User: How does a small helical binder grip a site that mixes greasy side chains with lysines, hydroxyl groups and exposed loop backbone? The target is the peroxynitrite isomerase Rv2717c from Arabidopsis thaliana.

Target sequence: MNQLQQLQNPGESPPVHPFVAPLSYLLGTWRGQGEGEYPTIPSFRYGEEIRFSHSGKPVIAYTQKTWKLESGAPMHAESGYFRPRPDGSIEVVIAQSTGLVEVQKGTYNVDEQSIKLKSDLVGNASKVKEISREFELVDGKLSYVVRMSTTTNPLQPHLKAILDKL

Starting minibinder, 67 residues: GLTPEQEANQYIRELRRQAEDLGDLGSPAAKRLLSYAAWLREMIIIQDDAELQAAIDGVREAVRASQ

In silico complex, binder last:
Amino acid sequence: MNQLQQLQNPGESPPVHPFVAPLSYLLGTWRGQGEGEYPTIPSFRYGEEIRFSHSGKPVIAYTQKTWKLESGAPMHAESGYFRPRPDGSIEVVIAQSTGLVEVQKGTYNVDEQSIKLKSDLVGNASKVKEISREFELVDGKLSYVVRMSTTTNPLQPHLKAILDKL
Amino acid sequence: GLTPEQEANQYIRELRRQAEDLGDLGSPAAKRLLSYAAWLREMIIIQDDAELQAAIDGVREAVRASQ
């Protein structure tokens, strides 16, 4: 098979896999703003873009980047995969630009259009114990909250954002 | 002396001040300094003193090499 021929016909999006279908509302690109806080740092705001995509397999590819609102300077990035199952369970794996890695497990609710995750594993971050992530559609906007605990701080809000679908 | 956390917070303020002194926060040079500051902020939150100190040292070297 000719490699150039494959490139000349870039893949069309295959049909959404049945495991992914209940979360199809996520697919696309989202952009908005967030706020960050934590006991050891001043609060801050940021711009954010999240993209969810698929290849027809039972997984959703996730990418995210943030930037300083006043300058456009890059801040944080991460990527990974959401792996939903028909019973409403979901596993998410994430690699952050800092080197932090997460295995998240939890549930999704189709009627609420929500995903609630708690970390099963956090690696490459010597102080971090647990990260939870909650995603929800509210009035057509993607909202999330990230909570984090460390060796010295209990689980508490760290990041939150509201994004519009592009 | 300063703890790594105190040093990082002080250096973040210095990096931000240097970026402002360039006169255009959107310039490539200013964006680099602001990105280093954001990087150090993340390291304060997630890493212990040894890893944080390494991150501080790495940013100092990167800034020095770019001048």

Reply: It has to cover nonpolar surface while giving partners to the polar groups it buries, and this binder does so mainly through its second helix and the following loop. All structures and outcomes here are computed predictions, untested by experiment.

User: How do threonine in place of the binder's Glu5 and histidine in place of its Gln47 affect recognition?

Reply: Predicted recognition suffers slightly, so the starting design remains the current lead. In the first helix, Thr5 only grazes target Thr40, where glutamate rests against it. In the loop, His47 keeps a hydrogen bond to target Ser126 but loses glutamine's bonds to the backbone of Asn124 and Ser126. Either substitution could be responsible.

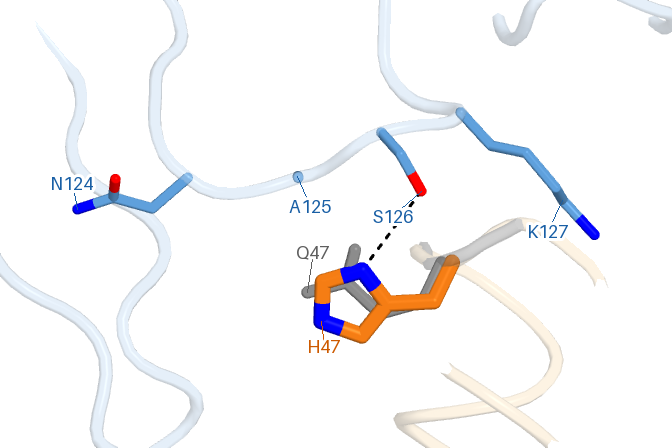
Histidine (orange) in place of Gln47 (gray), with target residues Asn124 to Lys127 in blue. Throughout, dashed lines are the polar contacts of just the one model drawn; the description keeps to bonds found in a majority of the models.

User: Might a mutant with leucine in place of Glu51 bind more poorly?

Reply: Yes, poorer binding is expected. Glu51, in the third helix, just brushes target Ser126, whereas leucine meets target Tyr38, Ile41 and His158. The binder sits differently, so these new contacts may come at the expense of the original fit.

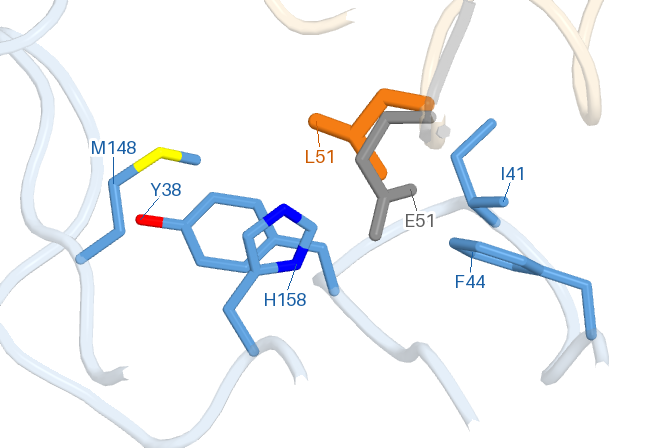
Leucine in place of Glu51 near target Tyr38, Ile41 and His158, with the old binder laid onto the new pose.

User: Do alanine in place of Glu5 and leucine in place of Ile46 disrupt association?

Reply: No, modelled association is about the same, and neither is kept. Ala5 loses touch with target Thr40. Leu46, ending the second helix, preserves isoleucine's contacts with target Thr98, Leu100, Ala125 and Val128, and its backbone bonds to Ser126 and Lys127. That pocket seems to accept either isomer.

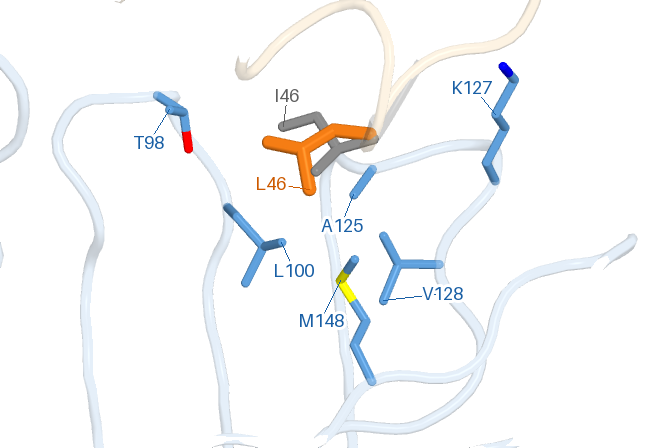
Leucine in place of Ile46 among target Thr98, Leu100, Ala125 and Val128.

User: Which direction does binding move with glutamate in place of Ala29 and glutamine in place of Arg41?

Reply: Slightly upward in the prediction, making this mutant the current lead. Both lie in the second helix, where position 29 has no lasting target contact before or after. Gln41 stays against target Ile41 and gives up Phe44, but no longer holds a positive charge near target Lys68. Less repulsion is a plausible cause, though Glu29 may contribute.

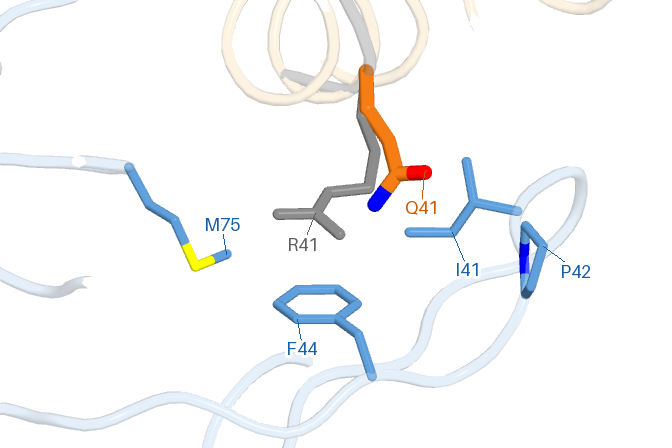
Glutamine in place of Arg41 beside target Ile41, Pro42, Phe44 and Met75.

User: What happens to recognition with arginine in place of Lys31 and phenylalanine in place of Gln47?

Reply: It is predicted to suffer. Arg31, in the second helix, still touches target Gly72 and Ala73 and adds a hydrogen bond to the Ser71 backbone. Phe47 trades glutamine's hydrogen bonds for contact with target Asn124 and Ala125. Elsewhere, binder Glu5, Leu34 and Ile45 part from target Thr40, Ala73 and Tyr38 respectively, which may outweigh the gains.

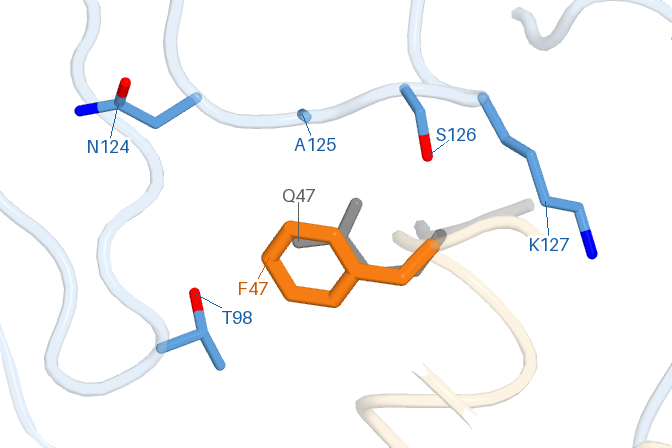
Phenylalanine in place of Gln47 near target Asn124, Ala125 and Ser126.

User: Should histidine in place of Asn9 and methionine in place of Gln47 be expected to weaken binding?

Reply: No, better binding is expected, and this becomes the current lead. Asn9, in the first helix, hardly reaches target Thr40, while histidine hydrogen-bonds to its backbone and leans on Ile41. Met47 gives up glutamine's hydrogen bonds to lie against target Ala125, and binder Glu51 gains a bond to target Ser126. A flexible nonpolar chain may suit alanine's methyl group, but the two substitutions' effects cannot be separated.

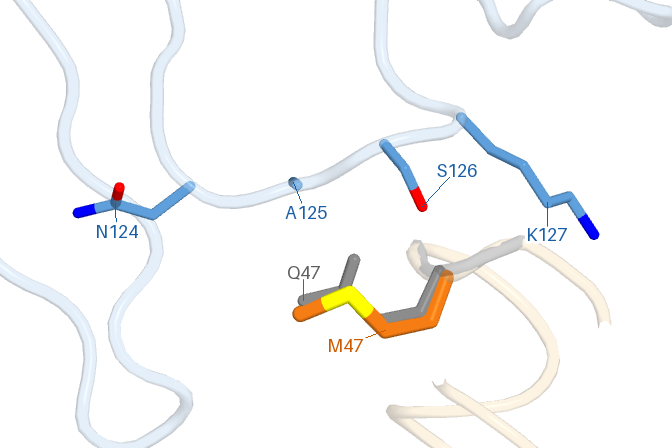
Methionine in place of Gln47 alongside target residues Asn124 to Lys127.

User: Is association disrupted by tyrosines in place of Arg16 and Ser35?

Reply: Yes, slightly, in the prediction. Tyr16, in the first helix, replaces a like charge near target Lys68 with a hydrogen bond to it. Tyr35, in the second, touches target Pro74 but loses serine's bond to its backbone, and binder Glu51 loses its bond to target Ser126. These losses may mask a benefit at position 16.

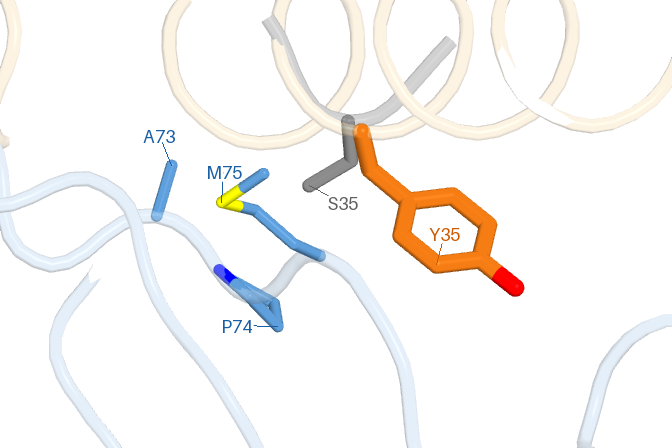
Tyrosine in place of Ser35 beside target Ala73, Pro74 and Met75.

User: Which way does binding go with valine in place of Ser35 and glycine in place of Met47?

Reply: Steeply downward, as modelled. Valine touches target Pro74 but has no hydroxyl to bond with its backbone. Glycine leaves target Ala125 and only skims Lys127. Binder Met43, Ile45 and Ile46 also lose target Thr98, Tyr38 and Leu100 respectively, perhaps because a more flexible loop loosens the adjoining helix.

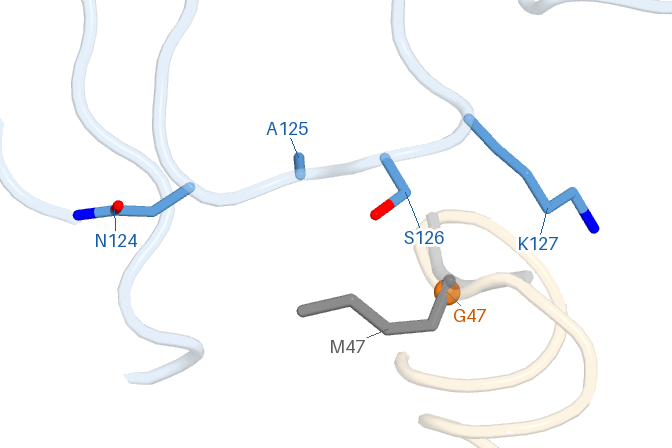
Glycine in place of Met47 near target residues Asn124 to Lys127.

User: How does recognition respond to glutamines in place of Ile46 and Met47?

Reply: Computed recognition suffers. Gln46 stays in the pocket and hydrogen-bonds to target Gln96 and Thr98, while Gln47 recovers its bonds to target Asn124 and Ser126. However, neither rests on target Ala125, and binder His9, Ile45 and Glu51 lose contacts too. The added hydrogen bonds apparently fail to compensate.

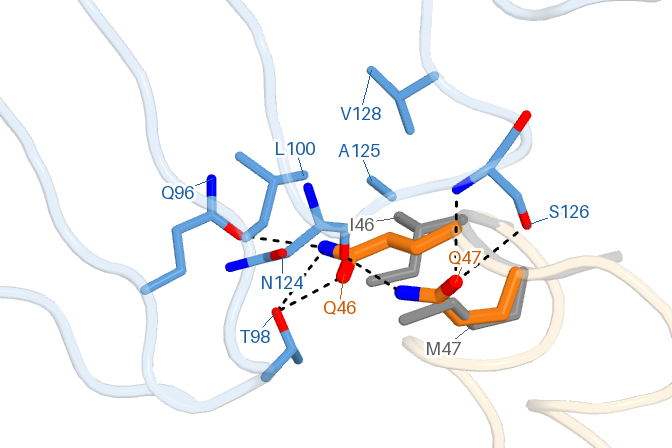
Glutamines in place of Ile46 and Met47, with target Gln96, Thr98, Asn124 and Ser126.

User: Might serine in place of His9 and asparagine in place of Trp39 give poorer binding?

Reply: Yes, slightly poorer binding is expected. Ser9 loses histidine's hold on target Thr40 and Ile41, and Asn39, in the second helix, loses tryptophan's contact with target Thr98. Both are probably too short to reach, although binder Glu5 picks up a hydrogen bond to target Thr40.

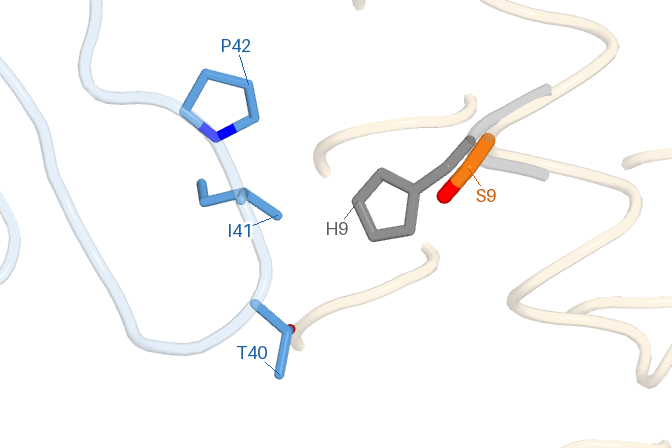
Serine in place of His9 near target Thr40, Ile41 and Pro42.

User: Does valine in place of Ile45 disrupt association?

Reply: No, predicted association is slightly promoted, and this mutant becomes the current lead. Near the end of the second helix, valine touches the same target residues as isoleucine: Tyr38, Ile41 and Met148. The smaller branched side chain may fit this hydrophobic patch more easily, but the contacts do not explain the gain.

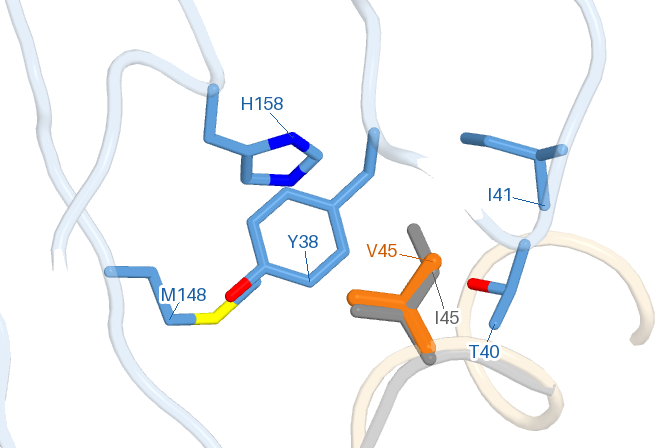
Valine in place of Ile45 among target Tyr38, Ile41 and Met148.

User: Where does binding move with tyrosine in place of Ile46?

Reply: Downward, in the prediction. Tyrosine keeps target Thr98 and Val128 and reaches Met148, but loses Leu100, Ala125 and the backbone bond to Ser126. The ring is probably too bulky to sit as isoleucine does.

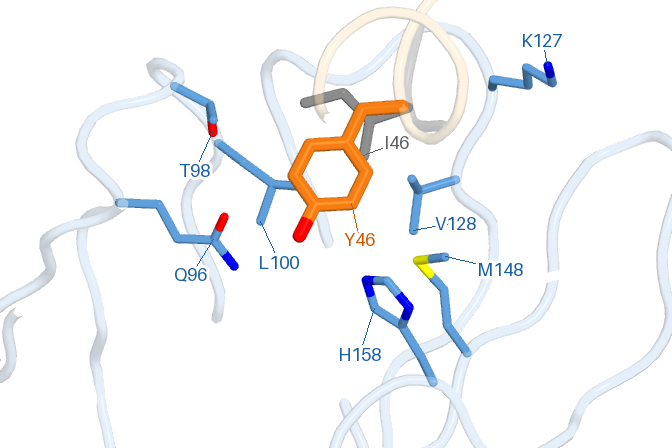
Tyrosine in place of Ile46 among target Thr98, Leu100, Val128 and Met148.

User: What do isoleucine in place of Val45 and glutamine in place of Ile46 do to recognition?

Reply: Modelled recognition looks essentially the same, so the current lead stands. Ile45 keeps target Ile41 and Met148 but misses Tyr38. Gln46 again exchanges target Ala125 for hydrogen bonds to Gln96 and Thr98, which may repay the cost of burying its amide. This suggests that the earlier double-glutamine mutant suffers mainly from losing Met47.

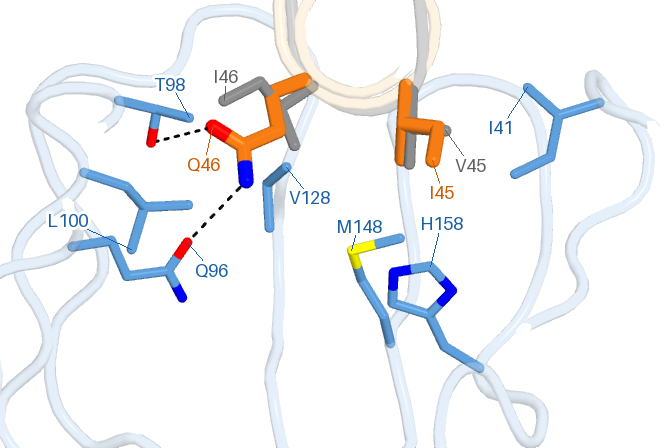
Isoleucine in place of Val45 and glutamine in place of Ile46, with target Ile41, Gln96, Thr98 and Met148.

User: Would glutamate in place of Arg16 and tyrosine in place of Trp39 be expected to weaken binding?

Reply: No, slightly better binding is predicted, giving a new current lead. Glu16 scarcely touches target Lys68, but turns a like charge into an opposite one, and binder Leu34 now meets that lysine. Tyr39 loses tryptophan's contact with target Thr98. Electrostatics may explain the gain, though neither substitution is tested alone.

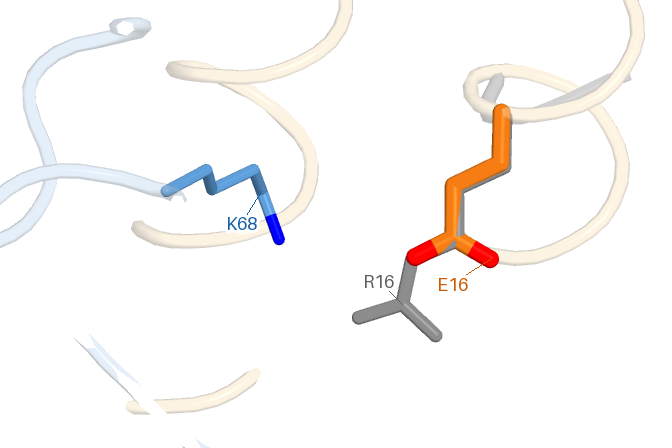
Glutamate in place of Arg16 near target Lys68.

User: Which design comes out best overall?

Reply: The current lead, which is predicted to bind far better than the starting design, with a confidently modelled interface. It carries His9, Glu16, Glu29, Tyr39, Gln41, Val45 and Met47.

Final sequence: GLTPEQEAHQYIRELERQAEDLGDLGSPEAKRLLSYAAYLQEMIVIMDDAELQAAIDGVREAVRASQ

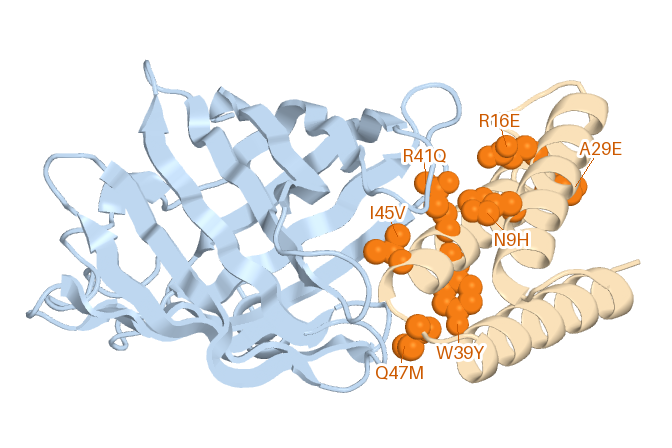
The final complex, with the target pale blue, the binder pale orange and the substituted side chains as orange spheres.

User: What does this target want from a binder?

Reply: The predictions favor an interface centred on binder positions 42 to 48. Glu42 hydrogen-bonds to target His76, and the backbone of positions 44, 46 and 48 bonds with target Ser126 and Lys127. Position 45 suits a small branched hydrophobe, and 46 a medium side chain: isoleucine, with leucine or glutamine apparently tolerated.

With less certainty, since the evidence comes from paired substitutions, they favor flexible, nonpolar methionine at 47, histidine at 9 and serine at 35 to bond with target backbone, and neutral or acidic residues at 16 and 41, near target Lys68. They argue against aromatic rings at 46 or 47, glycine at 47, and leucine at 51, where new hydrophobic contacts come with a different pose and poorer predicted binding.